# Antibody Fv variants against an excisionase-family DNA-binding protein

## The starting design

The starting design is an antibody Fv modelled against a DNA binding domain-containing protein of the excisionase family from Selenomonas ruminantium, possibly a single domain of the full protein. All structures and outcomes described here are computational predictions, and none has been tested experimentally.

Target sequence: MKVEKNILTVAEAACILSCSPHVIYRLIHSNALGAFKDAEGRPWRIPESCIKDYVASRMSNATSLK

Starting Fv sequences: VH: QVQLVQSGAEVKKPGSSVKVSCKASGGTFSTAYISWVRQAPGQGLEWMGGIDLIDGYTNYAQKFQGRVTITADESTSTAYMELSSLRSEDTAVYYCARWSDDDDDLFFFYWGRGTLVTVSS VL: DIQMTQSPSTLSASVGDRVTITCRASEGIFKYLAWYQQKPGKAPKLLIYKASNLQSGVPSRFSGSRSGTEFTLTISSLQPDDFATYYCQQALDEKLTFGGGTKVEIK

Here is the predicted structure of the unmutated complex.
């Protein structure tokens, strides 16, 4: 039995969004992608819902420009 | 072609500060990521920190947090690294390095020639 | 922080030898690793990015590979120009880290 992940690493987020880890960091630092750390100095953790929110935000912006 | 030109060698006393410059030419400066890497005599490479010029975000190695400040001036296409409270073990060559603009490139394709900073009484 | 353990620290070799240098990451970094060459008095030079991609202008005798968290730089037939110090560098974490370096010397 496999457990589906709903909290992602930077590398997993980069894979899902088809970009480099550095782009994920830029999105996090600009607050375009929601993420958190368990403590200072620990890796970023990206909830799957934050990925979905980011994608929805990009699709809404593209639609409104048309 | 990206080129990085660093300021000249400096001799400093313990307790003082040094500010090294790194002037970039070629490429797009406003979207660059500039890092500072140092190397003490006979030692390995040590990442100090960097600045993402898209939004000015700075990131520092834990070892240097509180002593290093990395800034940039877009009008002159120049990055700066200032290291305070200098000690003799800060004697090193200080490199600036820039990664590629491509979203797949997280690696330093472009390096300055280095700036020797000597800290002695 | 992700630690990069590089070995050996020093390697003596002759022209024509096959040289292998390794780096091990303290945790998974996938393909996000670079190899640099540095000669005395010079800045480092990028050789390999994303574990196995040869940078433009780098001779084909250089290659990189990955097995899990272990990364290998191979020089298939060492040339006089290859006596230098080599560093790996992880590029997954935004707080970048280098391996300790491998000095390749004339036997």
């Amino acid at each position: 039995m496999k457990v589906e992940k709903n909290i992602l690493t930077v590398a997993e987020a980069a894979c899902i969004l088809s970009c480099s880890p550095h782009v994920i960091y830029r999105l996090i630092h600009s607050n375009a992608l929601g993420a958190f750390k368990d403590a200072e100095g620990r890796p970023w953790r990206i909830p799957e819902s934050c990925i979905k929110d980011y994608v929805a935000s990009r699709m809404s912006n593209a639609t409104s420009l048309k | 072609q990206v080129q990085l030109v660093q300021s000249g060698a400096e001799v400093k006393k313990p307790g003082s500060s040094v500010k090294v410059s790194c002037k970039a030419s070629g490429g797009t400066f406003s979207t660059a990521y500039i890092s500072w890497v140092r190397q003490a005599p006979g030692q390995g490479l040590e990442w100090m920190g960097g600045i993402d010029l898209i939004d000015g975000y700075t990131n520092y190695a834990q070892k240097f947090q509180g002593r290093v400040t990395i800034t940039a001036d877009e009008s002159t296409s120049t990055a700066y690294m200032e290291l305070s409270s200098l000690r003799s073990e800060d004697t090193a060559v200080y490199y600036c390095a820039r990664w590629s603009d491509d979203d797949d490139d997280l690696f330093f394709f472009y390096w300055g020639r280095g700036t020797l900073v000597t800290v002695s009484s | 922080d992700i630690q990069m353990t590089q070995s050996p620290s020093t390697l003596s070799a002759s022209v024509g030898d096959r040289v292998t240098i390794t780096c091990r990451a303290s945790e998974g970094i996938f393909k996000y690793l670079a190899w640099y060459q540095q000669k005395p008095g010079k800045a480092p030079k990028l050789l390999i990015y994303k574990a196995s991609n040869l940078q433009s202008g780098v001779p084909s005798r250089f290659s990189g590979s990955r097995s899990g968290t272990e990364f290998t730089l191979t020089i298939s037939s060492l040339q006089p120009d290859d006596f230098a110090t080599y560093y790996c560098q992880q590029a997954l974490d935004e707080k970048l880290t280098f391996g300790g370096g491998t000095k390749v010397e004339i036997k």

Residues are numbered sequentially along each chain, not by an antibody numbering scheme, and binder residues are labelled heavy or light.

The Fv sits mainly on the target helix that includes P21, H22, Y25, R26 and H29. Heavy T31, D52 and I54 gather around target R26, with D52 forming a salt bridge, while heavy Y57 meets target H29. Heavy W99, D103 and L106 cover target S20 to H22. Light F30, Y32 and L92 lie over target A11 and P21, and light E94 reaches target Y25 and H29. Each variant makes one substitution in the best design so far and is compared with it.

## CDR-H3 at the start of the target helix

Heavy D103E causes a large decrease in predicted affinity. The aspartate hydrogen bonds to target S20 through its backbone, whereas the glutamate variant cannot be placed reliably on the target. The substitution keeps the charge and adds only a methylene group, so the original contact does not explain the loss. The starting design is retained.

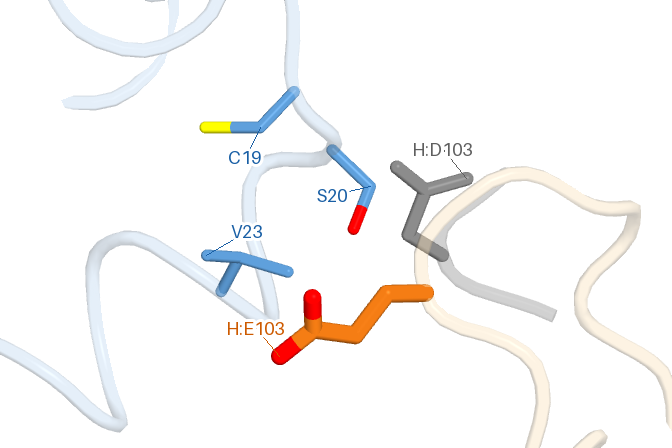
Heavy D103E, laid onto the earlier design's pose near target C19, S20 and V23, with the old side chain in gray, the new one in orange and target residues in blue. Throughout, dashed lines are the polar contacts of just the one model drawn; the discussion ignores those that don't recur across predictions.

With heavy L106S, the modelled interface improves, and this variant becomes the best design so far. The leucine rests against target P21 and H22, while the serine only grazes H22. Since the gain comes with less contact, a small polar side chain may suit the space beside this histidine better than a branched hydrophobic one.

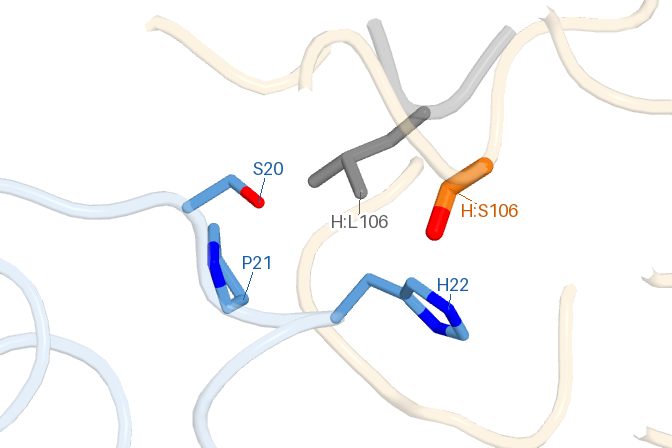
Heavy L106S with target S20, P21 and H22.

## CDR-L3 and CDR-H2 along the helix

Light E94A, in CDR-L3, is computed to be strongly unfavorable and is discarded. In the design carrying heavy S106, the glutamate lies against target Y25, bonds to it through the backbone, and hydrogen bonds to target H29 and W44. Alanine keeps the Y25 contacts but loses the bonds to H29 and W44. Heavy D52 and D55 gain hydrogen bonds to H29 without making up the difference, which suggests that the glutamate's long polar side chain is hard to replace.

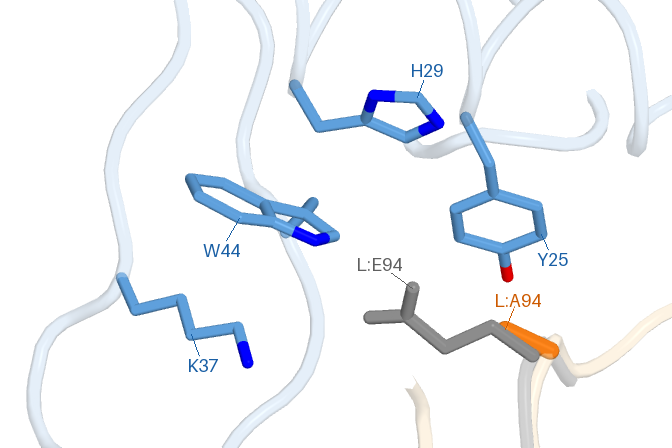
Light E94A with target Y25, H29, K37 and W44.

Predicted affinity decreases with heavy D52N in CDR-H2, so the aspartate stays. Asparagine has nearly the same shape but no charge, and the salt bridge to target R26 gives way to a contact with target H29. The pose shifts, bringing heavy I54 against target H29 and S30 and letting heavy D55 hydrogen bond to H29. The charge pair probably helps fix the loop's position on the helix.

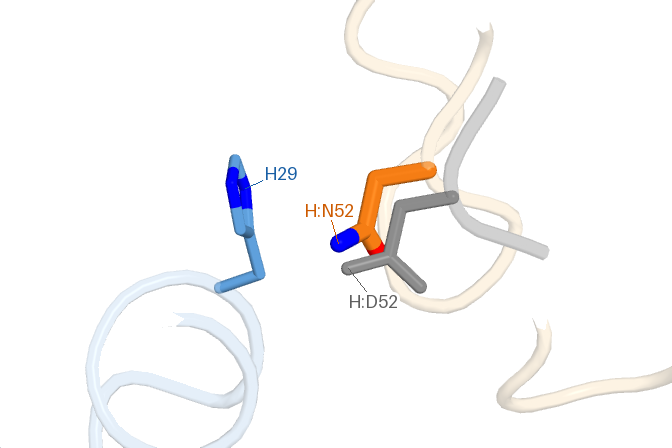
Heavy D52N with target H29, the old binder laid onto the new pose.

Light L92Y leaves predicted affinity essentially unchanged. The leucine covers target A11 and P21 and makes a backbone hydrogen bond to target Y25. Tyrosine preserves these interactions, reaches target V10 and hydrogen bonds to the backbone of A11, while heavy Y33 gains contact with target H22. There is evidently room for a ring, but the extra contacts bring no computed benefit, and leucine is kept.

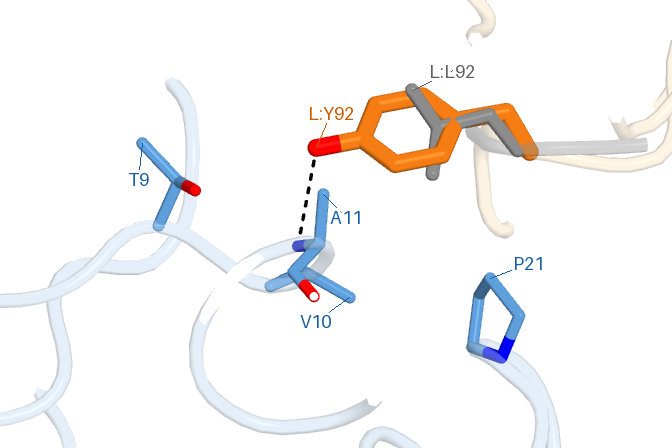
Light L92Y with target T9, V10, A11 and P21.

Heavy D55T is computed to be favorable and is carried forward alongside heavy S106. The aspartate only skims target H29 and S30, whereas threonine settles against target R26 and S30. Its methyl-bearing, uncharged side chain may fit this part of the helix more closely than a carboxylate that has no salt-bridge partner.

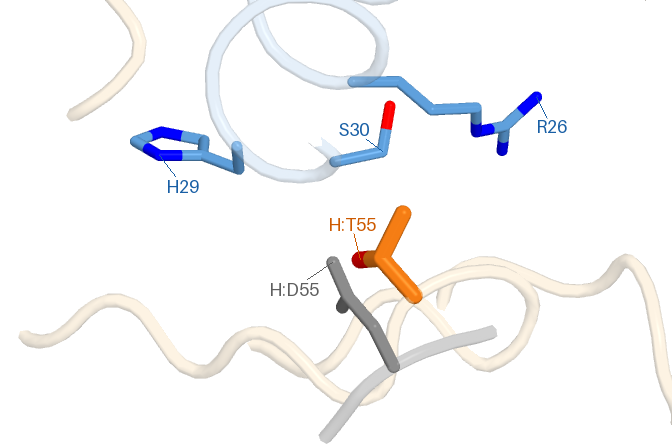
Heavy D55T with target R26, H29 and S30.

The modelled interface deteriorates sharply with heavy Y57T, which is not adopted. Both residues contact target H29, so the identity of the partner does not account for the difference. A likely reason is that the broad tyrosine ring covers the histidine in a way that the short threonine cannot.

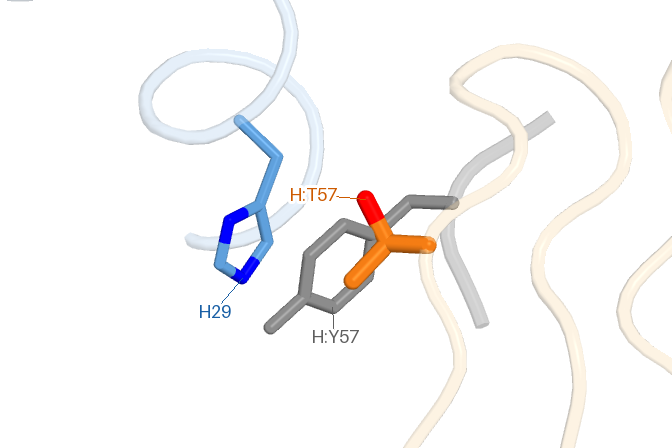
Heavy Y57T with target H29.

For heavy I54F, the computed effect is neutral. Isoleucine and phenylalanine both lie against target R26, whose long side chain offers a surface for either aliphatic or aromatic groups. The position appears to accept both kinds of hydrophobic residue, and isoleucine remains.

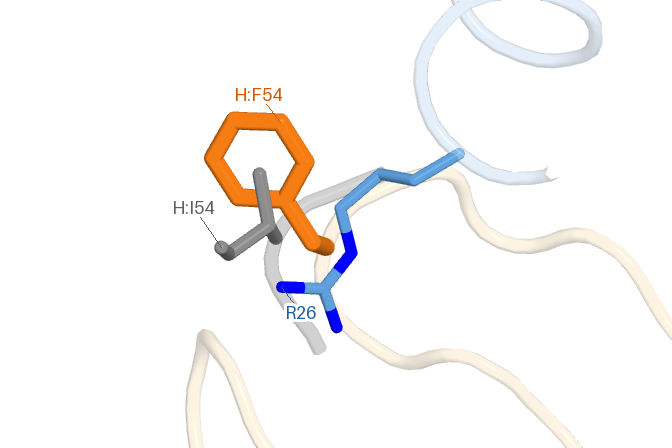
Heavy I54F with target R26.

Light E94S lowers predicted affinity greatly and is set aside. The glutamate contacts target Y25, H29 and W44 as before, but the serine variant yields no dependable binding arrangement. Together with the alanine result, this suggests that a short side chain is inadequate here even when it can hydrogen bond. Reach, negative charge or both may be needed.

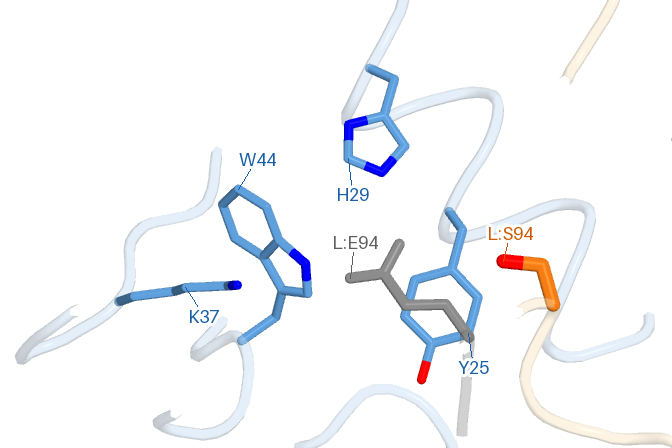
Light E94S, laid onto the earlier design's pose, with target Y25, H29, K37 and W44.

## CDR-H3 and neighboring CDR-H1

Predicted affinity increases with heavy W99N, which joins heavy T55 and S106 in the best design so far. The tryptophan presses against target H22, while the asparagine makes no persistent contact with the target. No new interaction at this position explains the gain. As at heavy 106, removing hydrophobic bulk beside H22 may let the surrounding residues fit more comfortably.

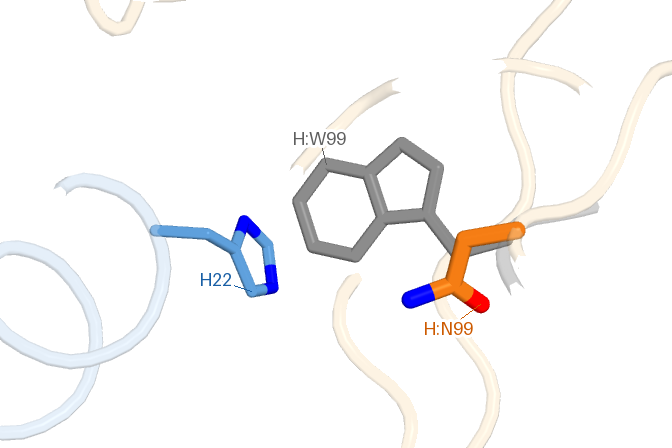
Heavy W99N with target H22.

Heavy D102E makes no appreciable difference to the modelled interface. Neither acidic side chain engages the target consistently, so the added length presumably has little to act on. The aspartate is retained.

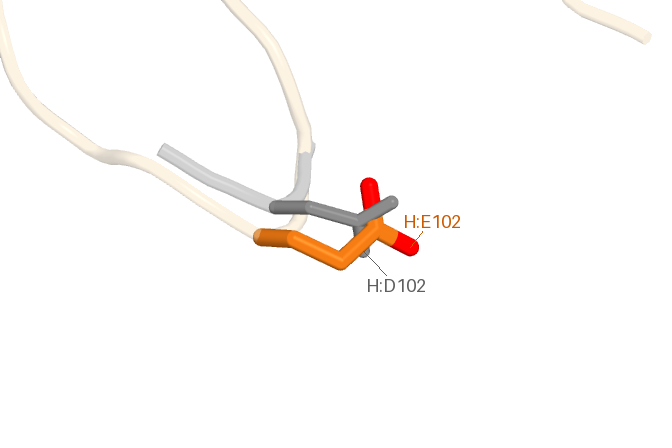
Heavy D102E, with no target residue close enough to be drawn.

In CDR-H1, heavy A32S is likewise computed to be neutral. The alanine has no lasting contact with the target, and the serine's added hydroxyl finds none either. Alanine stays in the design.

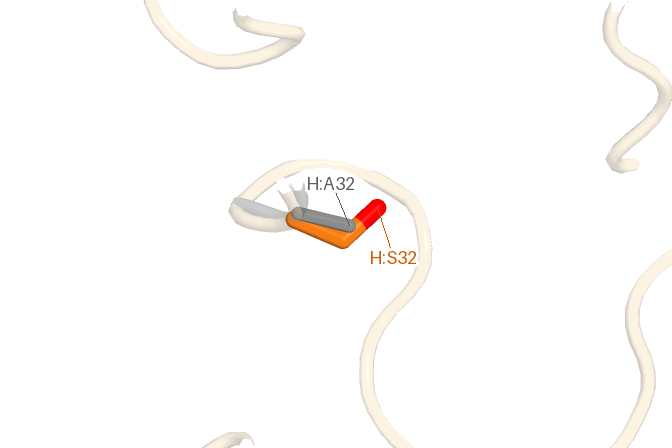
Heavy A32S, with no target residue near enough to be shown.

Predicted affinity holds about level with heavy D103Y, which is not carried forward. In this background the aspartate no longer keeps a regular target contact. Tyrosine just brushes target S20, and heavy D104 gains a salt bridge to target R26. Tolerance of so large a residue argues against size alone as the reason glutamate fared poorly here, although the two were tested in different backgrounds.

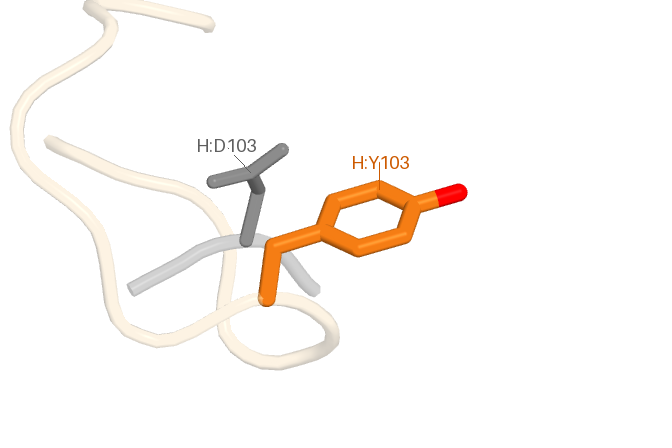
Heavy D103Y, with no target residue close enough to be drawn.

## Aromatic residues of the CDR1 loops

With light F30Y, the modelled interface neither improves nor deteriorates noticeably. Both rings sit against target A11, and the tyrosine hydroxyl adds no new interaction. The shared ring probably supplies what this small nonpolar residue needs, and phenylalanine is kept.

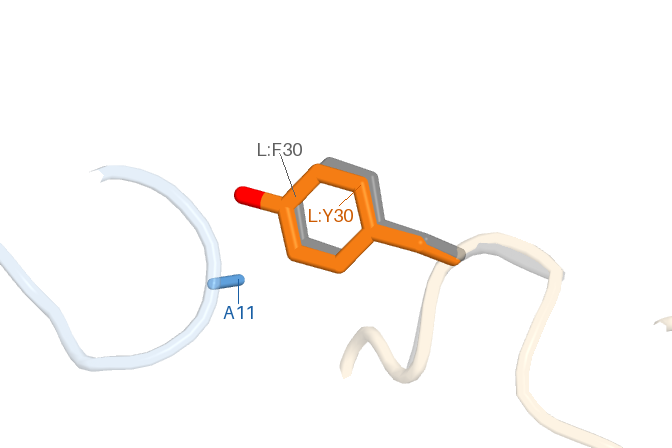
Light F30Y with target A11.

Light Y32A is computed to be unfavorable, so the tyrosine remains. Its ring rests on target P21, a pairing common between aromatic residues and proline, and alanine loses that contact. Heavy D104 gains a salt bridge to target R26, but this apparently does not offset uncovering the proline.

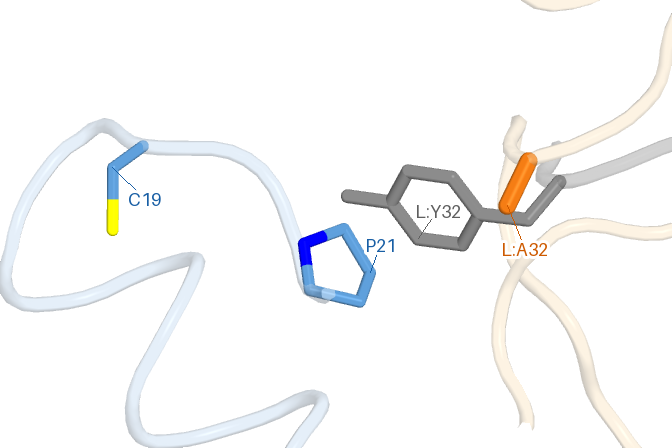
Light Y32A with target C19 and P21.

Heavy Y33F has little effect on predicted affinity and is not adopted. Phenylalanine maintains the tyrosine's contact with target H22, and heavy D52 gains a hydrogen bond to the same histidine. The hydroxyl therefore seems dispensable.

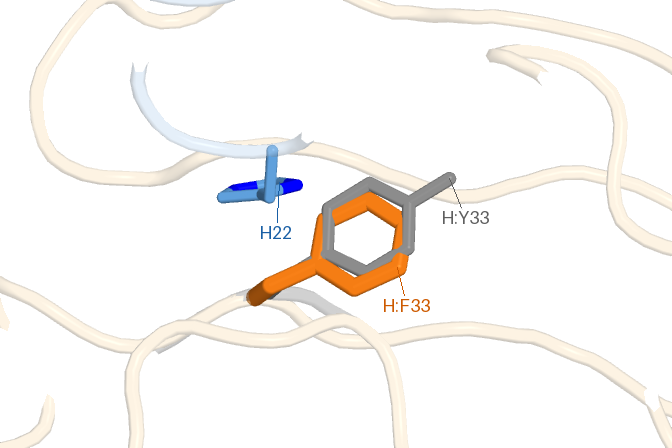
Heavy Y33F with target H22.

## The resulting interface

The best design overall carries heavy D55T, W99N and L106S, with the light chain unchanged. Its predicted affinity is much higher than that of the starting design, although confidence in the modelled interface is only moderate.

Final Fv sequences: VH: QVQLVQSGAEVKKPGSSVKVSCKASGGTFSTAYISWVRQAPGQGLEWMGGIDLITGYTNYAQKFQGRVTITADESTSTAYMELSSLRSEDTAVYYCARNSDDDDDSFFFYWGRGTLVTVSS VL: DIQMTQSPSTLSASVGDRVTITCRASEGIFKYLAWYQQKPGKAPKLLIYKASNLQSGVPSRFSGSRSGTEFTLTISSLQPDDFATYYCQQALDEKLTFGGGTKVEIK

In this model, heavy S106 hydrogen bonds to target H22, and heavy T55 lies against target R26. Heavy D104 and D105 contact target V23 and S20, respectively. Light E94 adds a salt bridge to target K37, and light K95 forms one with target E40.

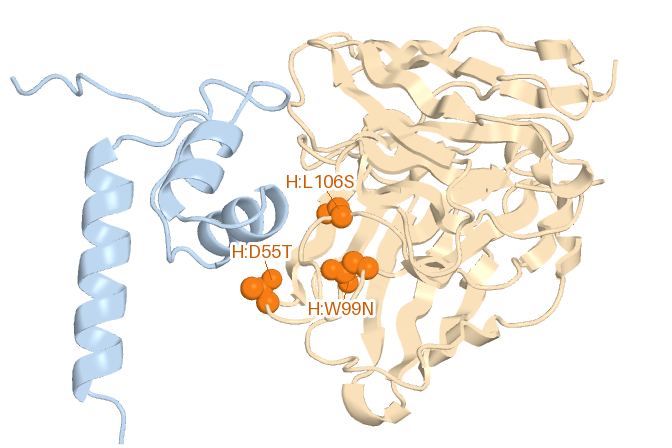
The whole final complex, with the target in pale blue, the binder in pale orange and the side chains that differ from the start as orange spheres.

## What the target favors in a binder

The predictions favor keeping glutamate at light 94, where it reaches target Y25, H29, W44 and K37, and aspartate at heavy 52, opposite target R26. They also favor tyrosine at heavy 57 over target H29 and at light 32 over target P21. Shortening the glutamate or either tyrosine, or neutralizing the aspartate, lowers predicted affinity and is best avoided.

Near target H22, the models prefer smaller polar residues to hydrophobic bulk at heavy 99 and 106, while accepting either tyrosine or phenylalanine at heavy 33. Beside target R26, they prefer threonine to aspartate at heavy 55 and accept isoleucine or phenylalanine at heavy 54. The nonpolar patch at target A11 and P21 accommodates phenylalanine or tyrosine at light 30 and leucine or tyrosine at light 92.

Conservative changes at heavy 32 and 102, which do not engage the target, offer no computed gain, while glutamate at heavy 103 is strongly disfavored in the starting background. Overall, the predictions favor preserving the key acidic and aromatic contacts and easing the fit around target H22, since added contacts alone do not reliably improve the modelled interface.